# Designing a minibinder for an S-layer homology domain protein

The target is an S-layer homology domain-containing protein from Paenibacillaceae.

Target sequence: MSITRAELAMMGAKAVGATITLVTTTGFADDSEIPAWARSAIFSIKELGILKGRSHNIFAPQATATRAEAITLIMNLIQAK

Starting binder, the first baseline: SKSEVIEALLNYVLRSPPASAASIETAIATLKSLNPEDLKEIPGDKRLVEVLKESFGDEIPYLSEEDRREVEEALREFEEVIRRKEQ

The predicted pose of the binder on its target:
């Protein structure tokens, strides 16, 4: 069973203890596709540099998180203090 | 907790198909920037290195030989740090 990139972002935000801050936009080109439940987590992860968007400033919240994306998040969490 | 999330992600990586090439460049850059000493703060640090080897081994066929060598060197440094910390 795969997870989505939005779910990956939620896991990352939870891991660093990011608090929920209501935001109106994430800054990604596909902001309108980002579900409300993930919006602040995706914003926080972008601002902290823990998970990047894909090409063309697209986050792709419903896309399957790839193995490399999960590995990158793991390594960034290790570096986050 | 951070440790719990890392464990969940390691399990996800082990069950997932190899990543697309589009994600590899970021993963390599992050790997090269990772301070090996930080590995001591996670559960299953030896497992992490094994997972990384498997993932890059599956995806390396489309990496340059230079990138492959750099990845292998970084992973050897991680193994050395883990080995010394566990002693």
């Amino acid at each position: 069973m795969s997870i989505t990139r939005a779910e990956l972002a939620m896991m990352g935000a939870k891991a660093v203890g990011a608090t929920i801050t209501l935001v109106t936009t994430t800054g990604f080109a596909d902001d309108s596709e980002i579900p409300a439940w993930a919006r602040s987590a995706i914003f926080s992860i972008k601002e902290l540099g823990i998970l990047k968007g894909r090409s063309h400033n697209i986050f792709a919240p419903q896309a399957t998180a790839t193995r490399a994306e999960a590995i990158t998040l793991i390594m960034n969490l290790i570096q986050a203090k | 907790s951070k440790s719990e999330v890392i464990e969940a992600l390691l399990n996800y990586v082990l069950r997932s198909p190899p990543a697309s090439a589009a994600s590899i460049e970021t993963a390599i850059a992050t790997l090269k920037s990772l301070n090996p000493e930080d590995l001591k703060e996670i559960p299953g640090d030896k497992r992490l290195v094994e997972v990384l080897k498997e993932s890059f081994g599956d995806e390396i066929p489309y990496l340059s030989e230079e990138d492959r060598r750099e990845v292998e060197e970084a992973l050897r440094e991680f193994e050395e740090v883990i080995r010394r910390k566990e002693q």

Every structure and effect described here is a computed prediction, not a measurement.

## Trial 1

Binder Ser23 hydrogen-bonds to target Thr66, while binder Asp38 rests against target Ile78 and forms a salt bridge with Lys81. What is the predicted verdict on Ser23Ala/Asp38Ser?

Strongly detrimental. The variant cannot be placed reliably on the target. Removing a hydroxyl and a negative charge probably costs both polar links.

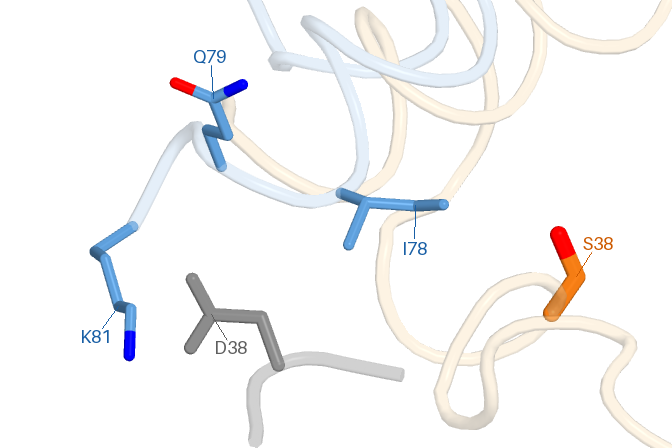
Asp38Ser, overlaid on the baseline pose near target Ile78, Gln79 and Lys81, with the old side chain gray, the new one orange and target residues blue. The close-ups each come from a single predicted structure, whose polar contacts are dashed; only those that persist from model to model count as bonds in the text.

## Trial 2

Binder Thr30, in helix 2, lies against target Thr72 and Met75. Does Thr30Glu weaken predicted binding?

Yes, greatly, and no dependable complex emerges. A long, charged side chain may be hard to accommodate beside the nonpolar methionine.

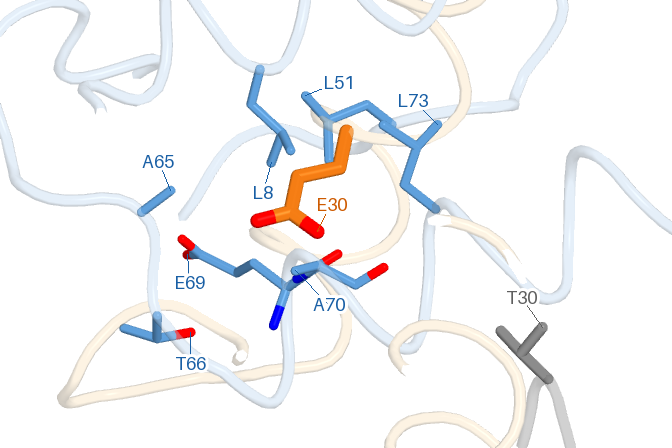
Thr30Glu, overlaid on the baseline pose, with target residues including Thr66, Glu69 and Leu73.

## Trial 3

Asp38Ser alone replaces the binder's helix 3 aspartate beside target Ile78 and Lys81. Is it predicted to bind more tightly or more loosely than the baseline?

More loosely. Its placement is uncertain, but losing the salt bridge is a plausible cause. The decline is smaller than in trial 1, suggesting that Ser23Ala adds harm there.

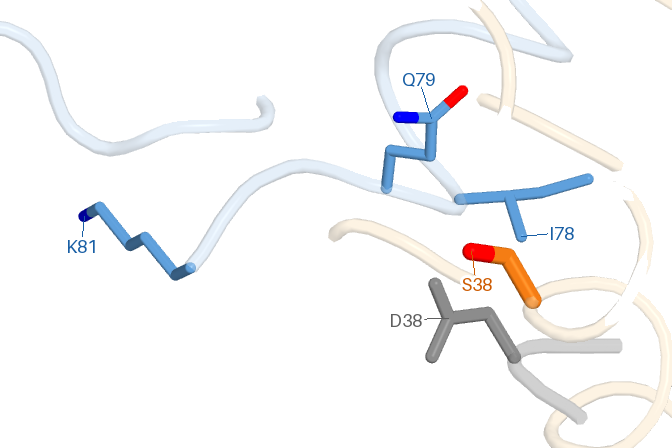
Asp38Ser with target Ile78, Gln79 and Lys81.

## Trial 4

The binder's loop residue Leu34 nestles against target Met75, Ile78 and Gln79, while its Ala74, in helix 5, has no steady contact. Is Leu34Phe/Ala74Lys predicted to improve on the baseline?

No, it is a large step backward, with no clear binding arrangement. The aromatic ring may crowd a site that suits leucine, though the lysine could also contribute.

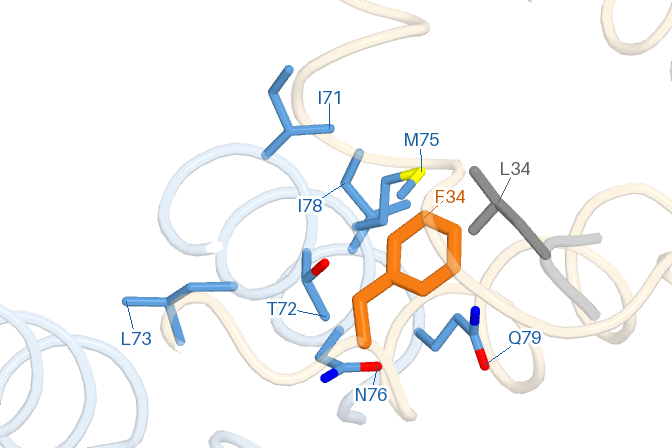
Leu34Phe, overlaid on the baseline pose, with target residues including Met75, Ile78 and Gln79.

## Trial 5

Binder Leu31, in helix 2, contacts target Met75, and binder Leu39, in helix 3, grazes target Ile78. Should we expect Leu31Val/Leu39Tyr to boost binding?

No, expect a steep decline. The new contacts are unresolved. Valine may be too short to reach the methionine, or tyrosine too bulky for its surroundings.

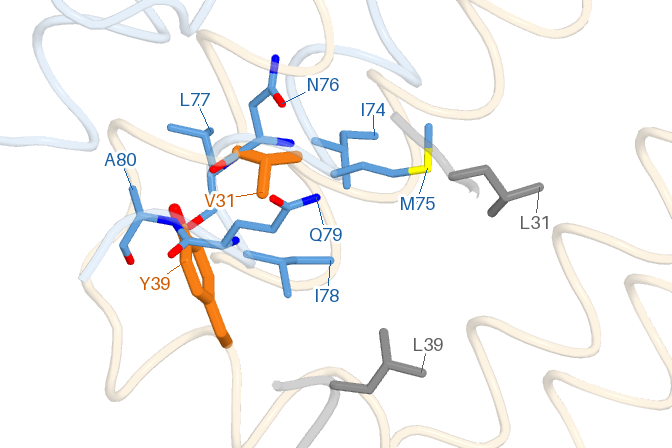
Leu31Val/Leu39Tyr, overlaid on the baseline pose, with target residues including Met75 and Ile78.

## Trial 6

Binder Lys2, in helix 1, touches target Leu77 and hydrogen-bonds to the backbones of Leu77 and Ala80. The binder's loop residue Ile42 meets target Ile78. Does Lys2Trp/Ile42Asp enhance predicted binding?

No, it diminishes it, and the binder has no reliable position. Placing a charge against hydrophobic Ile78 is a plausible cost, although the large tryptophan could also be responsible.

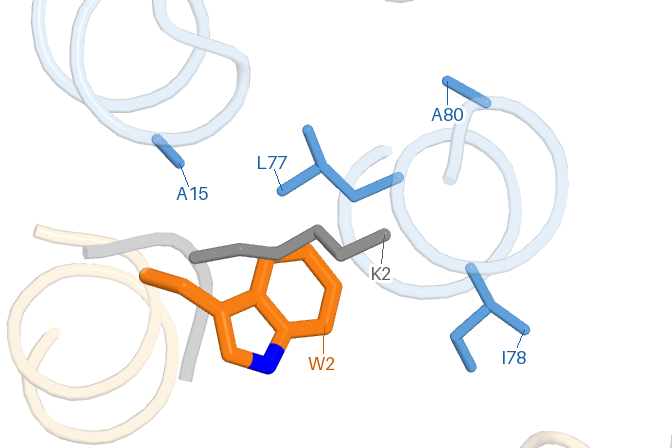
Lys2Trp with target Ala15, Leu77, Ile78 and Ala80.

## Trial 7

Binder Ala19, in the loop before helix 2, touches target Ala68, and binder Ser33 hydrogen-bonds to target Gln79. What is the predicted verdict on Ala19Ser/Ser33Asn?

Beneficial, and this becomes the baseline. Ser19 keeps the Ala68 contact and hydrogen-bonds to the target backbone at Arg67 and Ala68, while Asn33 only brushes Gln79. Binder Phe56 gains contact with target Ile71, and a backbone bond to Arg67 shifts from binder Val13 to binder Ser55. The serine hydroxyl may explain the gain, but neither mutation is tested alone.

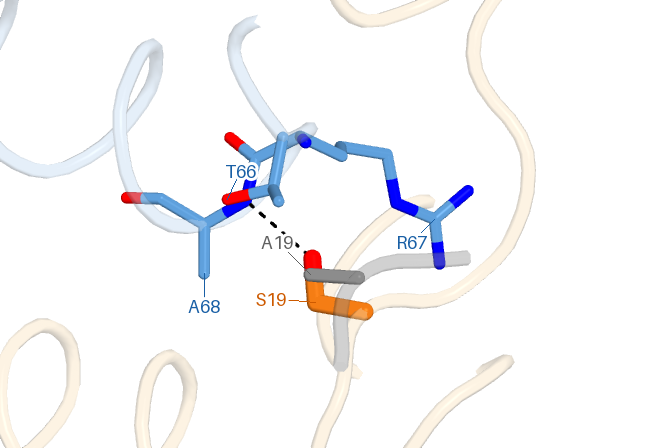
Ala19Ser with target Thr66, Arg67 and Ala68.

## Trial 8

In this baseline, binder Thr26 in helix 2 skims target Thr72, and binder Asp38 only grazes target Ile78 and Gln79. Does Thr26Ser/Asp38Ser weaken predicted binding?

Yes, severely, leaving no trustworthy complex. Such light contacts do not explain the loss. Either residue might help maintain the binder's own shape.

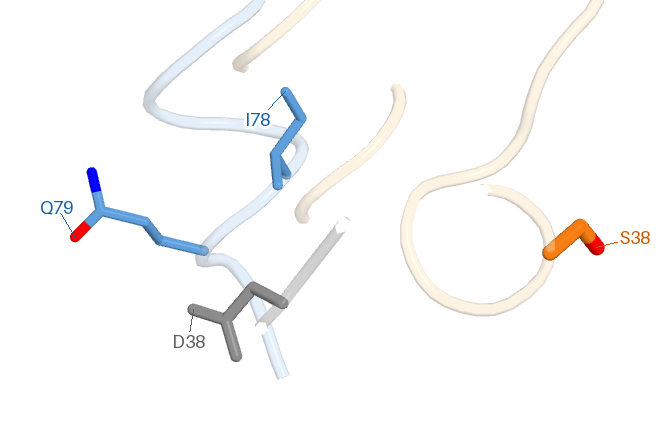
Asp38Ser, overlaid on the baseline pose, with target Ile78 and Gln79.

## Trial 9

Binder Ala22, in helix 2, makes no consistent target contact. Is Ala22Glu predicted to bind more tightly or more loosely than the baseline?

Much more loosely. The variant has no settled position on the target, so contacts cannot explain why glutamate fares poorly in this sequence.

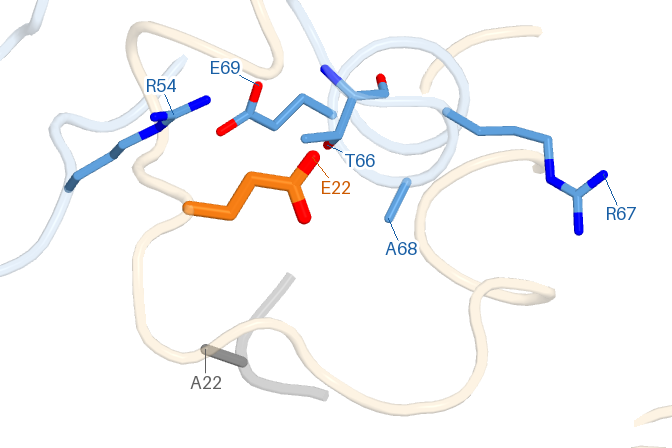
Ala22Glu, overlaid on the baseline pose, with target residues including Arg54, Thr66 and Glu69.

## Trial 10

Binder Asn35 lies in the loop between helices 2 and 3, without a steady target partner. Is Asn35Pro a predicted improvement?

No, it is a major setback, and the binding geometry is uncertain. Proline restricts the backbone and might distort the loop that presents neighboring Leu34 to the target.

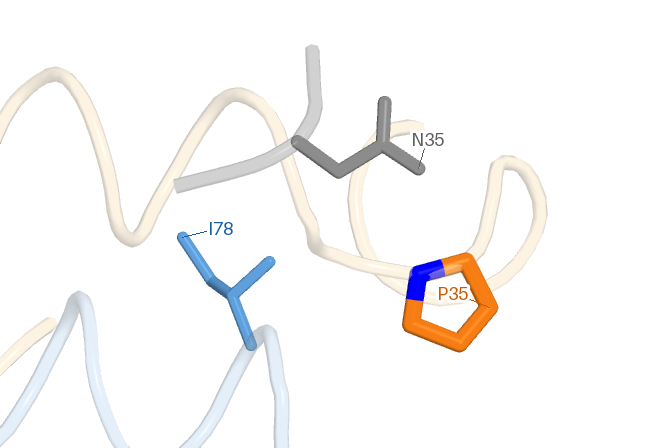
Asn35Pro, overlaid on the baseline pose, with target Ile78.

## Trial 11

The binder's loop residue Pro18 brushes target Arg67, which forms a salt bridge with binder Glu59 in helix 4. Should we expect Pro18Gly/Glu59Lys to boost binding?

No, expect a sharp drop, with no convincing placement. Lysine may repel the arginine, and glycine may loosen the loop, but their effects cannot be separated.

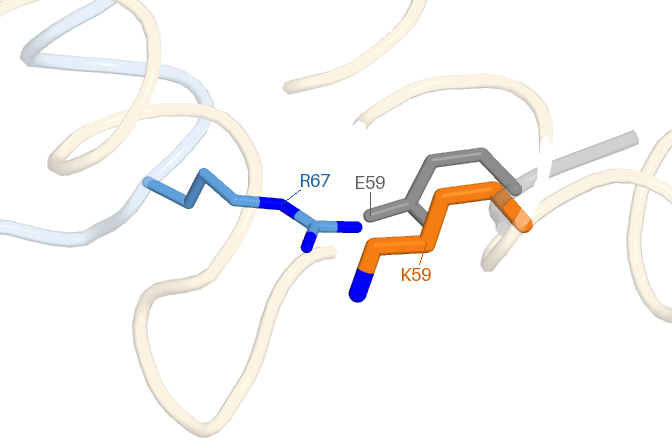
Glu59Lys, overlaid on the baseline pose, with target Arg67.

## Trial 12

In binder helix 1, Val5 touches target Met11 and Ala15, while Leu9 touches target Met11, Leu73 and Ile74. Is predicted binding enhanced by Val5Met/Leu9Met?

No, it is diminished. Both methionines keep those partners, with Met5 also reaching target Lys14 and Met9 reaching target Leu8 and Leu77. Contacts shift elsewhere too: binder Tyr12 loses its packing and hydrogen bond with target Ala65. The longer side chains may nudge the helix out of its preferred position.

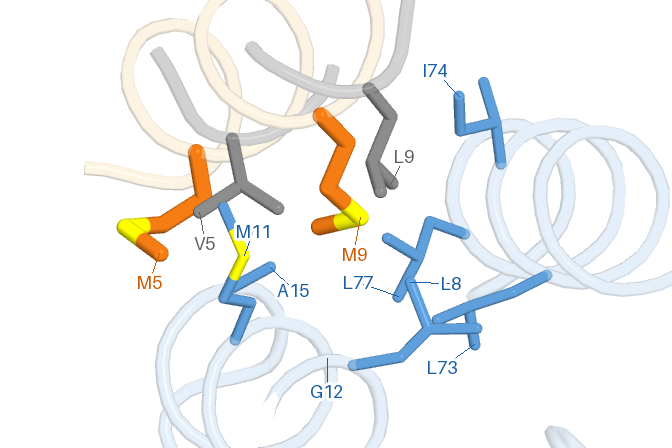
Val5Met/Leu9Met with target residues including Leu8, Met11, Ala15 and Leu77.

## Trial 13

Binder Lys2 lies against target Ala15 and Leu77 and hydrogen-bonds to the backbones of Leu77 and Ala80. What is the predicted verdict on Lys2Leu?

Neutral, so the baseline keeps lysine. Leucine gives up the hydrogen bonds but contacts target Leu77 and Lys81, while binder Glu41 gains a salt bridge to that lysine. Gains and losses appear to balance.

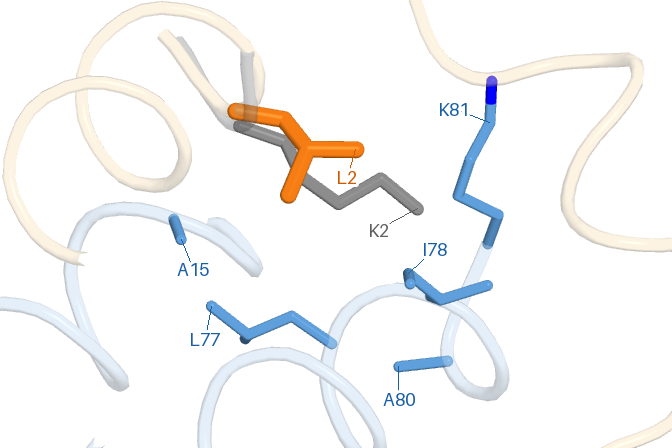
Lys2Leu with target residues including Leu77, Ala80 and Lys81.

## Trial 14

Binder Ala22 has no steady partner, and binder Ser23 now only skims target Thr66, Ala68 and Glu69. Does Ala22Glu/Ser23Gln weaken predicted binding?

No, it strengthens it, and the pair joins the baseline. Glu22 hydrogen-bonds to target Ser55, and Gln23 to target Thr66 and Glu69. Since Ala22Glu alone fares badly in trial 9, Ser23Gln makes the difference, perhaps because its longer reach secures the helix where glutamate can find a partner.

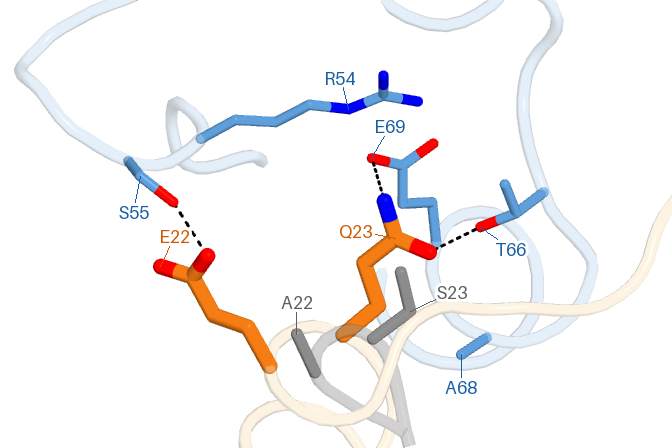
Ala22Glu/Ser23Gln with target residues including Ser55, Thr66 and Glu69.

## Trial 15

The binder's loop residue Pro17 rests on target Thr64 and Thr66 and shares a backbone hydrogen bond with Arg67. Binder Glu22 bonds to target Ser55. Is Pro17Gln/Glu22Arg predicted to bind more tightly or more loosely?

Far more loosely, with no well-defined complex. Losing proline may relax the loop, while arginine may forfeit the serine bond or be repelled by target Arg54.

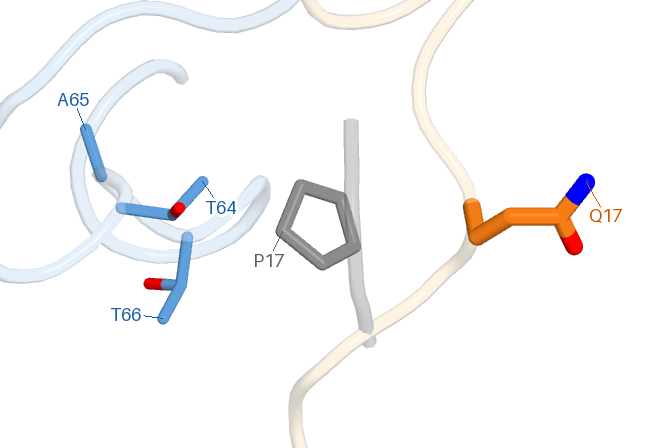
Pro17Gln with target Thr64, Ala65 and Thr66.

## Trial 16

Binder Thr30 still contacts target Thr72 and Met75. Is Thr30Ile predicted to improve on the baseline?

No, it is a large step backward. Ile30 retains only Met75, and binder Glu59 loses its salt bridge to target Arg67. With both glutamate and isoleucine disfavored, this site seems to need threonine's compact size or its hydroxyl.

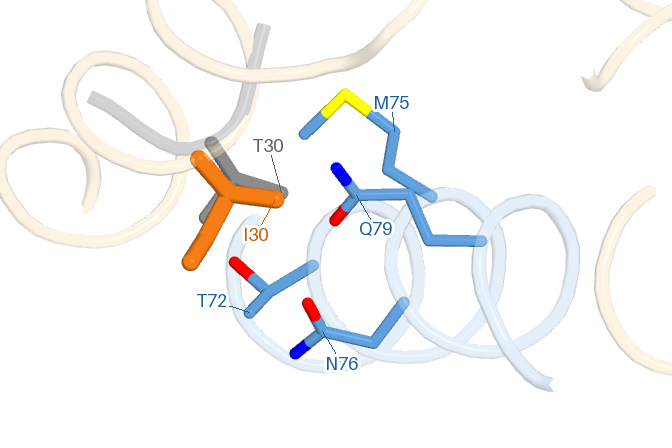
Thr30Ile with target Thr72, Met75, Asn76 and Gln79.

## Trial 17

Binder Glu59 lies against target Arg67 and forms a salt bridge with it. Should we expect Glu59Phe to boost binding?

Yes, a boost is predicted, and the mutation is kept. Phe59 trades the salt bridge for contact with target Ala68. Binder Ser16 now hydrogen-bonds to the Arg67 side chain, and binder Ser55 meets target Ile71. The ring probably covers nonpolar surface while other polar groups satisfy the arginine.

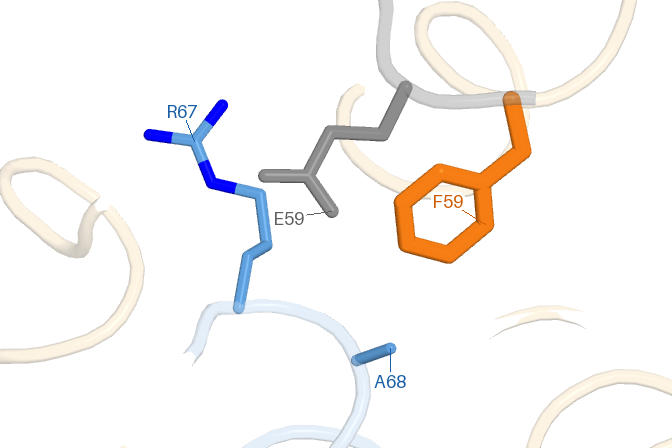
Glu59Phe with target Arg67 and Ala68.

## What the target wants from a binder

The best design carries Ala19Ser/Ala22Glu/Ser23Gln/Ser33Asn/Glu59Phe. It is predicted to bind far better than the starting binder, with a confidently modelled interface.

Final sequence: SKSEVIEALLNYVLRSPPSSAEQIETAIATLKNLNPEDLKEIPGDKRLVEVLKESFGDFIPYLSEEDRREVEEALREFEEVIRRKEQ

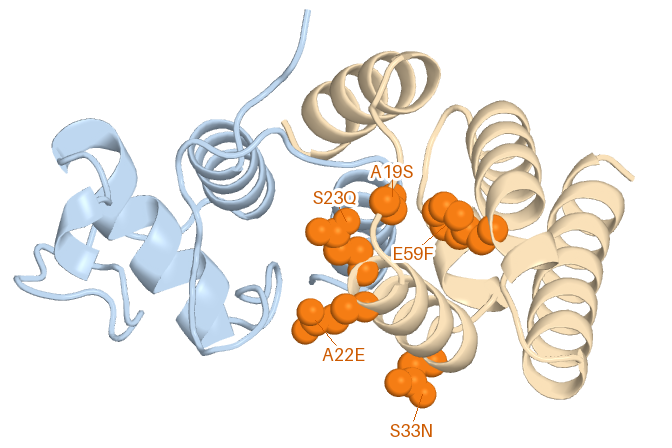
The final complex, with the target pale blue, the binder pale orange and the changed side chains as orange spheres.

The predictions favor preserving hydrophobic packing. Binder Val5, Ile6, Leu9 and Leu10 cover the target patch around Met11, Ile74 and Leu77, with binder Tyr12 bonding to target Ala65. Binder Leu31, Leu34, Leu39 and Ile42 cover target Met75 and Ile78, beside a compact threonine at binder position 30.

Around target Thr66 to Glu69, they favor hydrogen-bonding side chains on the binder: serine at 19 and glutamine at 23, with glutamate at 22 succeeding only alongside that glutamine. Phenylalanine suits position 59, with binder Asp58 supplying a salt bridge to target Arg67. Position 2 accepts lysine or leucine.

They disfavor glutamate or isoleucine at binder position 30, proline at 35 and serine at 38. Paired mutations also argue, less specifically, against resizing the packed residues at 5, 9, 31, 34 and 39, replacing Pro17 or Pro18, putting aspartate at 42, or placing positive charge at 22 or 59.